User: The target is a MarR family winged helix-turn-helix transcriptional regulator from Rhodobacterales. Where does the nanobody sit on it?

Target: MKVGQKMQSNFAAAILIEKIVRETYTKRSSTAIQPLQWSILRYLQRTPDAQCTMSMLANFLGLTHGPVVRAISTLVKRGLVEQTANLQDARSKTLTLTKAGHEALKLDPILGIASRIGSLPENDRQQFVKLVRSLAMYPVKEDLSENEVNTSN

Starting nanobody: QVQLVESGGGLAQAGGSLRLSCAASGRTISGYDMAWFRQPPGKEREFVAAGFALDGGTYYADSVKGRFTISRDNAKNTVYLQMNSLKPEDTAVYYCAASVFISRSFSRSGGYWGQGTQVTVSS

Predicted starting complex, target first:
Amino acid sequence: MKVGQKMQSNFAAAILIEKIVRETYTKRSSTAIQPLQWSILRYLQRTPDAQCTMSMLANFLGLTHGPVVRAISTLVKRGLVEQTANLQDARSKTLTLTKAGHEALKLDPILGIASRIGSLPENDRQQFVKLVRSLAMYPVKEDLSENEVNTSN
Amino acid sequence: QVQLVESGGGLAQAGGSLRLSCAASGRTISGYDMAWFRQPPGKEREFVAAGFALDGGTYYADSVKGRFTISRDNAKNTVYLQMNSLKPEDTAVYYCAASVFISRSFSRSGGYWGQGTQVTVSS
Repeated sequence: MKVGQKMQSNFAAAILIEKIVRETYTKRSSTAIQPLQWSILRYLQRTPDAQCTMSMLANFLGLTHGPVVRAISTLVKRGLVEQTANLQDARSKTLTLTKAGHEALKLDPILGIASRIGSLPENDRQQFVKLVRSLAMYPVKEDLSENEVNTSN
Repeated sequence: QVQLVESGGGLAQAGGSLRLSCAASGRTISGYDMAWFRQPPGKEREFVAAGFALDGGTYYADSVKGRFTISRDNAKNTVYLQMNSLKPEDTAVYYCAASVFISRSFSRSGGYWGQGTQVTVSS
């Protein structure tokens, strides 16, 4: 295979990946959970109860507090997330999923992608999962060298 | 907040072994993907190994595959890097990192880092 042909197939695969992800969130309605809000719900599901703060979530998402506050406010208004005051620090709020939040995650659009992966022949499925993990950890020249300082809060 | 403290570094001979520990405090690590990075002298920080919380999978840089093993002990809230068949090229400051969905390609922040432990391998 010539170098130009390999690069074109890599490019085509990258476009398909982006398209698959974008299609996951194409349902539109005024009450639809938005991609950022889904990321928040998935994060809260993974973290121990009463341990997630606004600062940890903003740090995880790579966003300033404004967008995160707005997304959390919407999720609280919809009854999917609960804020609880920290008894030792009234300015620090702890975020947890409600029962409705857990139920909403059963309908997470990402499960459609997971189902597509599950429909592959078993050997292909195993290889795909392994390769996706490799891609997620693949070395790149960018921001790893910035030496971000640990935040202590 | 998650605080990470590495230990177990030091001087080793080529072909030897070291075991690094990363003790976490402030939060349990059970929900976090855990990783080791290293910064060789005069070079950029590079990925070494990752352990994924969701499925227990692991991933290793090609330069250490077969020689290094990442593991975790949730009861001790500690992550380990067993380093066997050490080479002078493994000389670096080793950093422990934690993130909910660790990814080298898509993560600019959202993780916690230790302060590092020096590993020196003499030829």

Model: On a largely helical site that includes target Arg46, Asn59, Phe60, Arg133 and Met137. Numbering is sequential along each chain, with no antibody scheme. All structures and outcomes here are computed predictions, not measurements.

User: Call the best nanobody so far the template. What does asparagine in place of its Thr58 do?

Model: Predicted affinity falls. This CDR2 threonine only grazes target Arg133, and the mutant has no reliable pose to explain the loss.

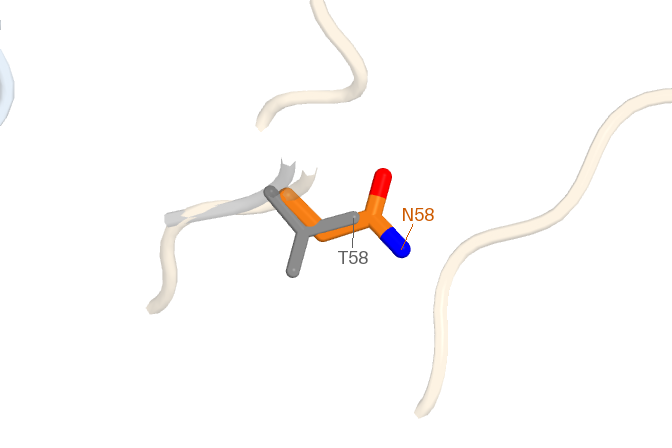
Asparagine (orange) in place of Thr58 (gray) is overlaid on the template's pose, with no target residue (blue elsewhere) near enough to draw. Dashes in these pictures mark polar contacts in a single prediction; the discussion ignores those that don't recur across predictions.

User: And alanine in place of Gly110, in CDR3?

Model: Predicted affinity falls sharply. The glycine brushes target Asn59, so space may be tight, but the mutant cannot be placed confidently.

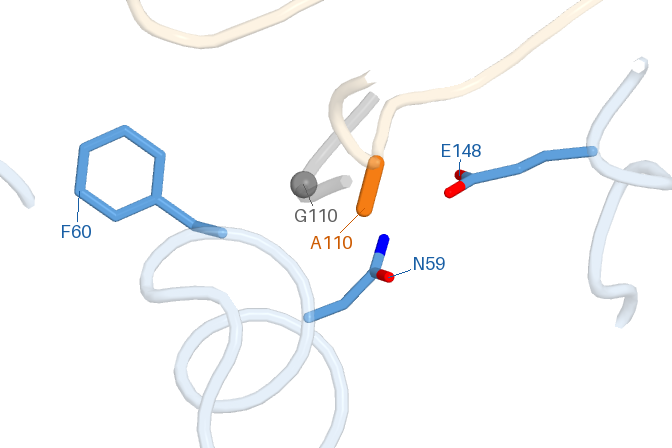
Alanine in place of Gly110 is overlaid on the template's pose, near target Asn59 and Phe60.

User: Phenylalanine in place of Tyr59, glycine in place of Val100 and leucine in place of Ile102?

Model: The modelled interface deteriorates. In the template, Tyr59 lies against target Arg133, Ser134 and Met137, Val100 against Tyr43, Arg46 and Thr47, and Ile102 grazes Met137. Glycine may leave a gap, but the pose is uncertain and the mutations cannot be separated.

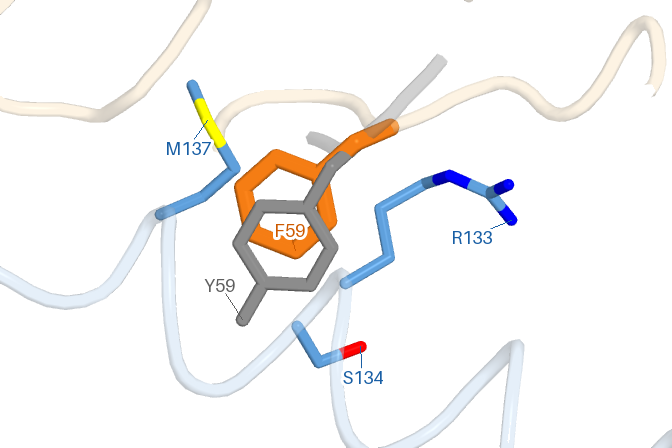
Phenylalanine in place of Tyr59 appears with target Arg133, Ser134 and Met137.

User: Valine in place of Gly31, isoleucine in place of Tyr59 and phenylalanine in place of Arg104?

Model: Predicted affinity rises greatly, and this becomes the template. The pose shifts. In CDR1, Val31 keeps the backbone hydrogen bond to target Arg46, while Ile59 trades target Ser134 for Lys130. Phe104 gives up arginine's hydrogen bonds to target Ala136 and Val140 but stays on Met137, joined by binder Ile102. Nonpolar groups plausibly suit that methionine, though no single mutation can take the credit.

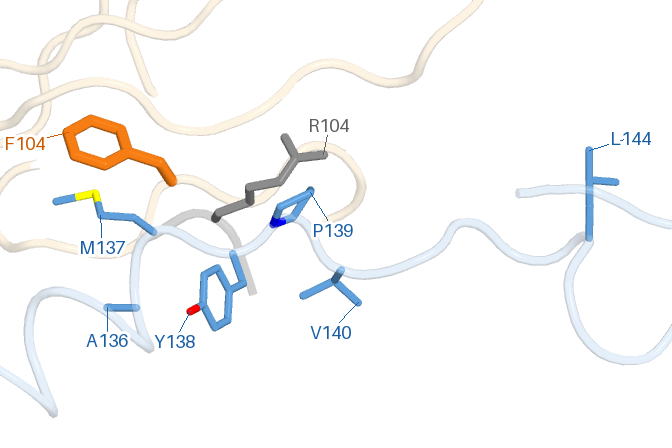
Phenylalanine in place of Arg104 appears with target Ala136 through Val140.

User: Serine in place of Phe106 and phenylalanine in place of Tyr112?

Model: The modelled interface improves, so both CDR3 mutations carry forward. The contacts don't explain why: these positions let go of target Pro139 and Asn59, and binder Phe101 leaves target Arg42.

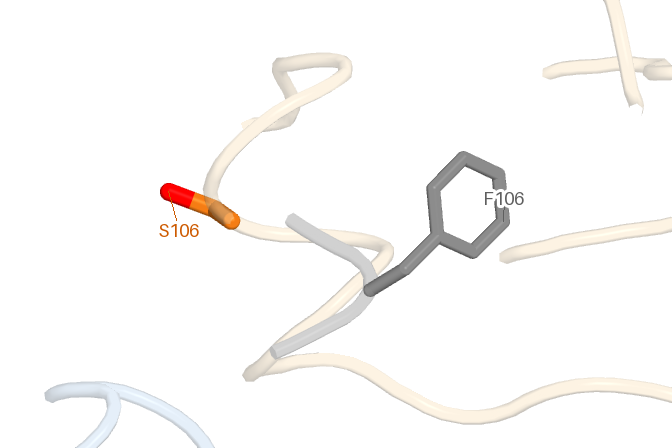
Serine in place of Phe106 is shown with the old binder overlaid on the new pose.

User: Arginine in place of Tyr32 and leucine in place of Phe104?

Model: This is expected to reduce affinity greatly. Tyr32 has no steady contact, but in this template Phe104 shares a backbone hydrogen bond with target Ala136 and covers Met137 and Pro139. With no reliable mutant pose, either the added charge or the lost ring could be responsible.

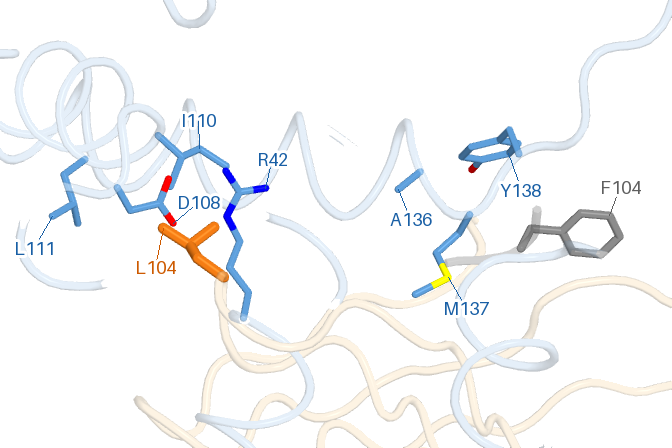
Leucine in place of Phe104 is overlaid on the template's pose, near target Ala136, Met137 and Tyr138.

User: Leucine in place of Ser107?

Model: It is expected to enhance affinity, and joins the template. Serine has no steady partner, whereas leucine just reaches target Met137. Binder Phe37, Val100 and Phe101 also gain contact with target Met137, Thr47 and Arg42 respectively, so the benefit may be partly indirect.

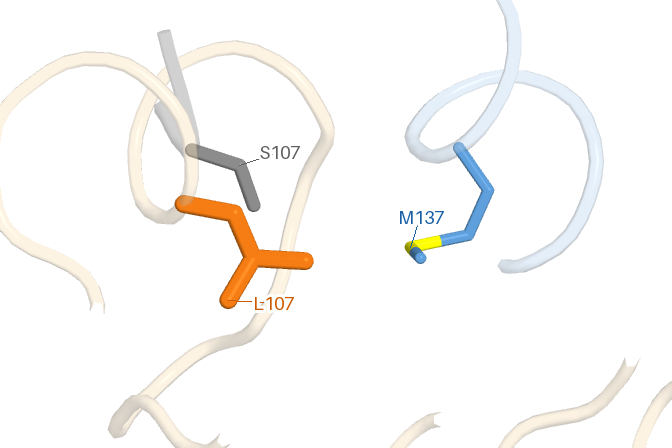
Leucine in place of Ser107 appears with target Met137.

User: Alanine in place of Asp55, valine in place of Phe104 and glycine in place of Ser106?

Model: Predicted affinity falls steeply, and no dependable pose emerges. Alanine cannot keep Asp55's salt bridge to target Arg133, valine lacks the ring covering Met137, and Ser106 now rests on target Phe60. Any of these changes could matter.

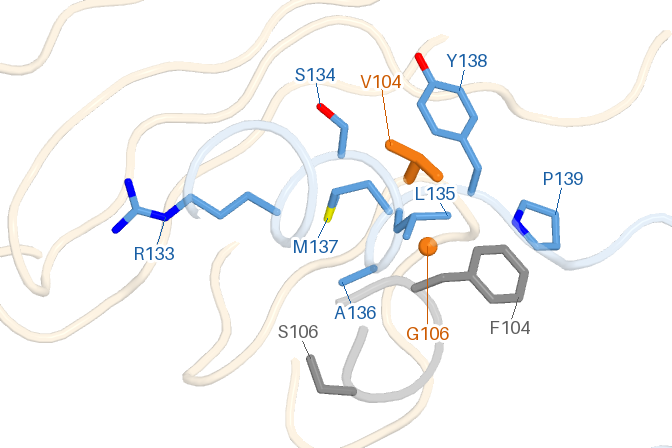
Valine in place of Phe104 and glycine in place of Ser106 are overlaid on the template's pose, near target Arg133 through Pro139.

User: Serine in place of Phe52, in CDR2?

Model: The modelled interface deteriorates badly. The ring lies against target Arg133, which serine scarcely reaches, and binder Val100 loses target Phe60. A broad aromatic face probably suits arginine's flat, charged end.

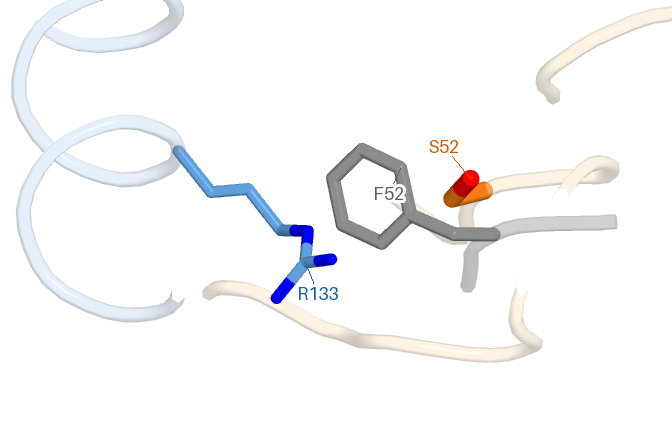
Serine in place of Phe52 appears with target Arg133.

User: Proline in place of Ser106, serine in place of Leu107 and glycine in place of Ser109?

Model: Predicted affinity falls a long way. All three positions disengage, including Ser109's hydrogen bond to the target Asn59 backbone, and binder Asp33 loses its salt bridge with target Arg46. Undoing the favorable leucine probably contributes, and proline may distort CDR3.

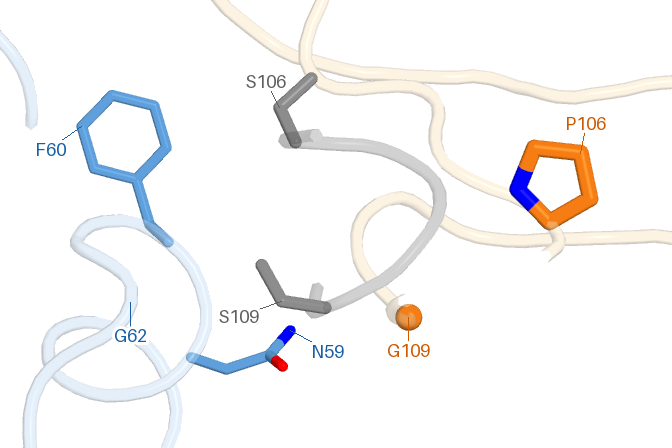
Glycine in place of Ser109 and proline in place of Ser106 appear with target Asn59, Phe60 and Gly62.

User: Methionine in place of both Phe52 and Phe101?

Model: That is expected to reduce affinity strongly. Met52 still meets target Arg133, and Met101 keeps target Arg46 and Phe60 but loses Arg42. Binder Val31, Asp33 and Leu54 all release Arg46, suggesting that flexible chains brace the interface less well than rings.

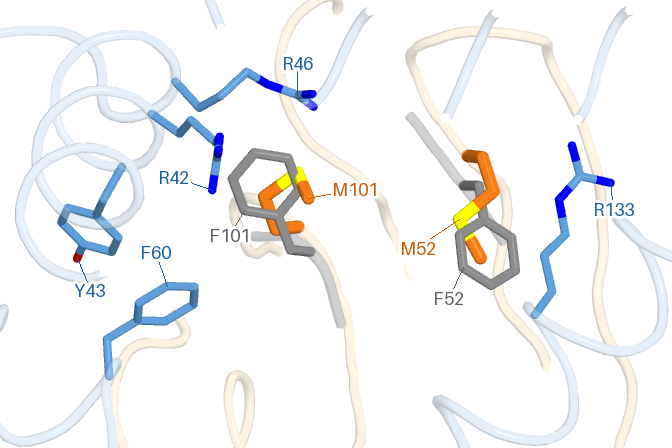
Methionines in place of Phe52 and Phe101 appear with target Arg42, Arg46, Phe60 and Arg133.

User: Asparagine in place of Asp33?

Model: Predicted affinity falls sharply. Asparagine is similar in size but neutral, so the salt bridge to target Arg46 disappears. The pose shifts, binder Val31 and Leu54 leave Arg46, and new contacts with target Gln51 don't compensate. The charge appears to anchor CDR1.

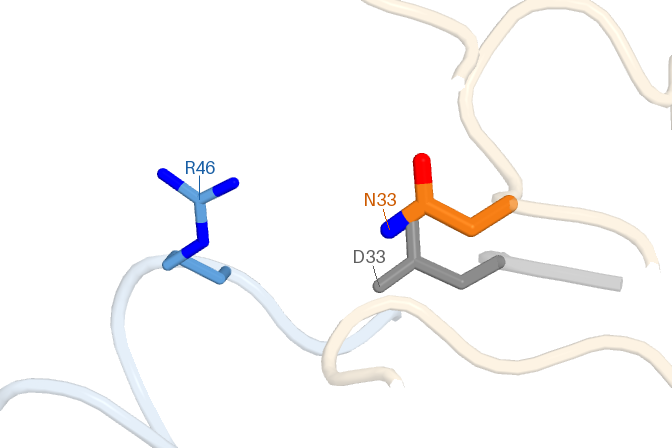
Asparagine in place of Asp33 appears with target Arg46.

User: Threonine in place of Val100 and isoleucine in place of Ser106?

Model: The modelled interface deteriorates. Ile106 stays on target Phe60, while Thr100 keeps target Tyr43 and Arg46 but loses Thr47 and Phe60. A hydroxyl may suit that patch less than a methyl, though its effect isn't isolated.

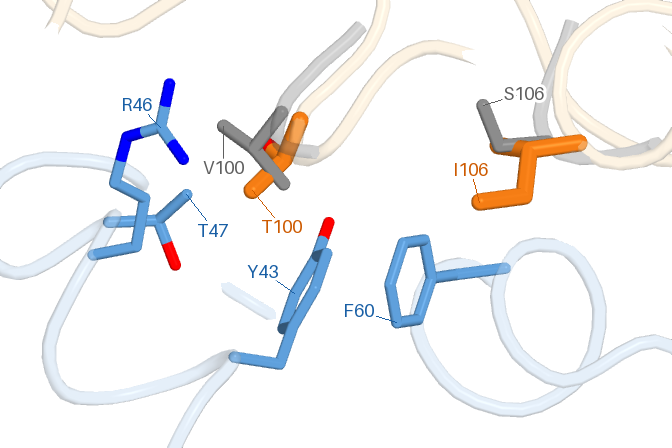
Threonine in place of Val100 and isoleucine in place of Ser106 appear with target Tyr43, Arg46, Thr47 and Phe60.

User: Glycine in place of Arg27, aspartate in place of Ser106 and leucine in place of Gly110?

Model: Predicted affinity falls heavily. Position 27 loses its light touch around target Gln51, the other two leave target Phe60, and binder Val31, Asp33 and Leu54 release Arg46. As with alanine earlier, a side chain at 110 may fit poorly.

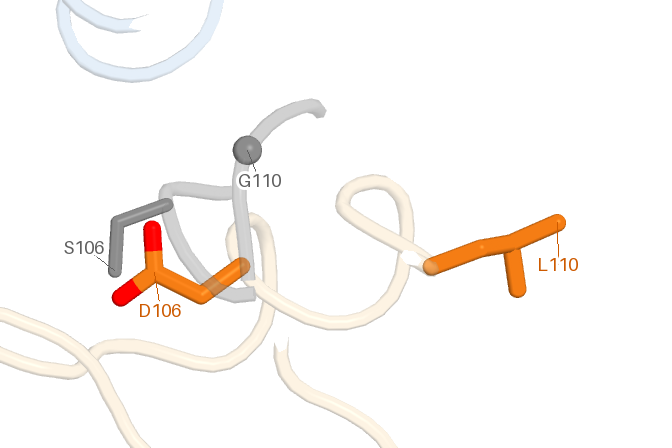
Leucine in place of Gly110 and aspartate in place of Ser106 are shown with the old binder overlaid on the new pose.

User: Arginine in place of Thr58?

Model: Predicted affinity is about unchanged, and the template stays. Threonine only skims target Lys130 and arginine finds no steady partner, so little seems at stake.

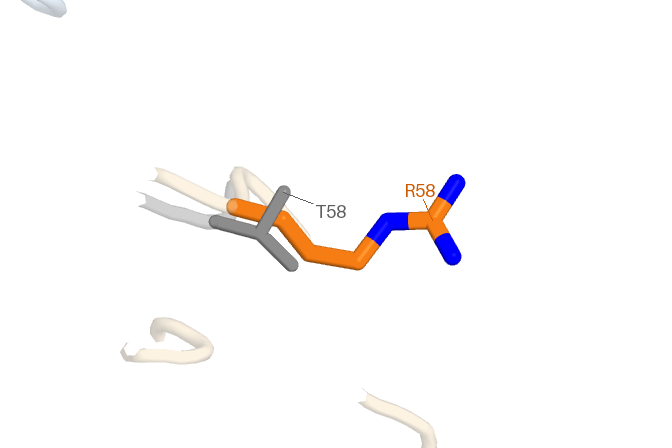
Arginine in place of Thr58 has no target residue near enough to draw.

User: Proline in place of Phe104 and glycine in place of Ser109?

Model: The pair is expected to reduce affinity. Gly109 bonds to target Asn59 through its backbone. Proline touches target Ala136 and Met137 but loses Pro139 and the backbone bond to Ala136, perhaps because it has no amide hydrogen. Binder Ser103 also leaves Ala136.

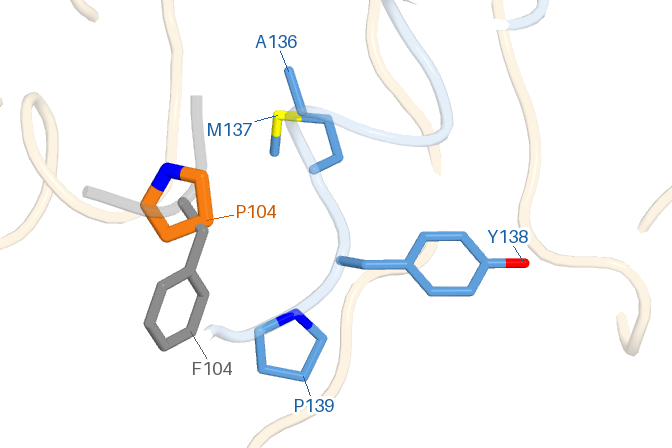
Proline in place of Phe104 appears with target Ala136 through Pro139.

User: Glutamine in place of Thr58 and methionine in place of Phe104?

Model: The modelled interface holds roughly steady, and neither mutation is kept. Glutamine skims target Lys130 as threonine does. Methionine loses target Pro139 but preserves the Ala136 backbone bond and Met137 packing, which may be enough.

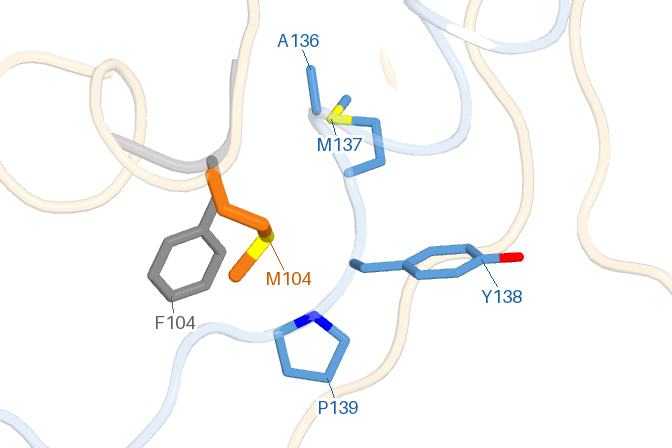
Methionine in place of Phe104 appears with target Ala136 through Pro139.

User: Which design is best overall?

Model: The one carrying Val31, Ile59, Phe104, Ser106, Leu107 and Phe112. Its interface is confidently modelled, and its predicted affinity is far above the start's.

Its sequence: QVQLVESGGGLAQAGGSLRLSCAASGRTISVYDMAWFRQPPGKEREFVAAGFALDGGTIYADSVKGRFTISRDNAKNTVYLQMNSLKPEDTAVYYCAASVFISFSSLRSGGFWGQGTQVTVSS

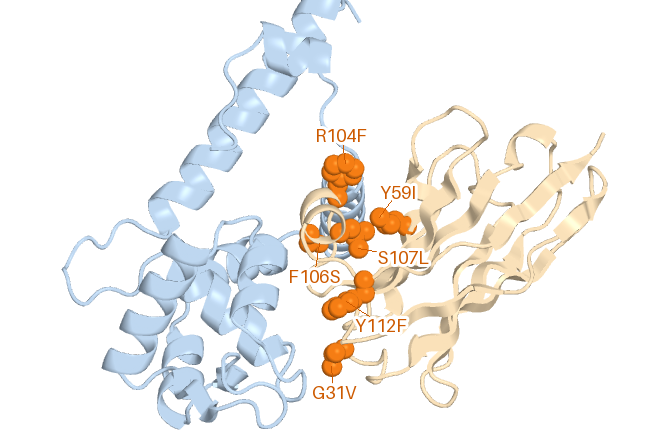
The whole complex shows the target in pale blue, the binder in pale orange and the mutated side chains as orange spheres.

User: What does this target want from a binder?

Model: The predictions favor an acid and an aromatic ring at each of two target arginines: binder Asp33 and Phe101 at Arg46, and Asp55 and Phe52 at Arg133. Single mutations support Asp33 and Phe52 most directly.

They also favor nonpolar side chains around target Met137, from binder Phe37, Phe47, Ile59, Ile102, Phe104 and Leu107. Position 104 seems to need a large hydrophobic residue that keeps the backbone bond to target Ala136. Binder Val100 covers target Tyr43, Thr47 and Phe60, while Ser109 bonds to target Asn59.

They argue against neutralizing the acids, removing the rings beside the arginines or enlarging Gly110. Less certainly, since these come with other mutations, they disfavor proline at binder positions 104 and 106, and glycine or threonine at 100.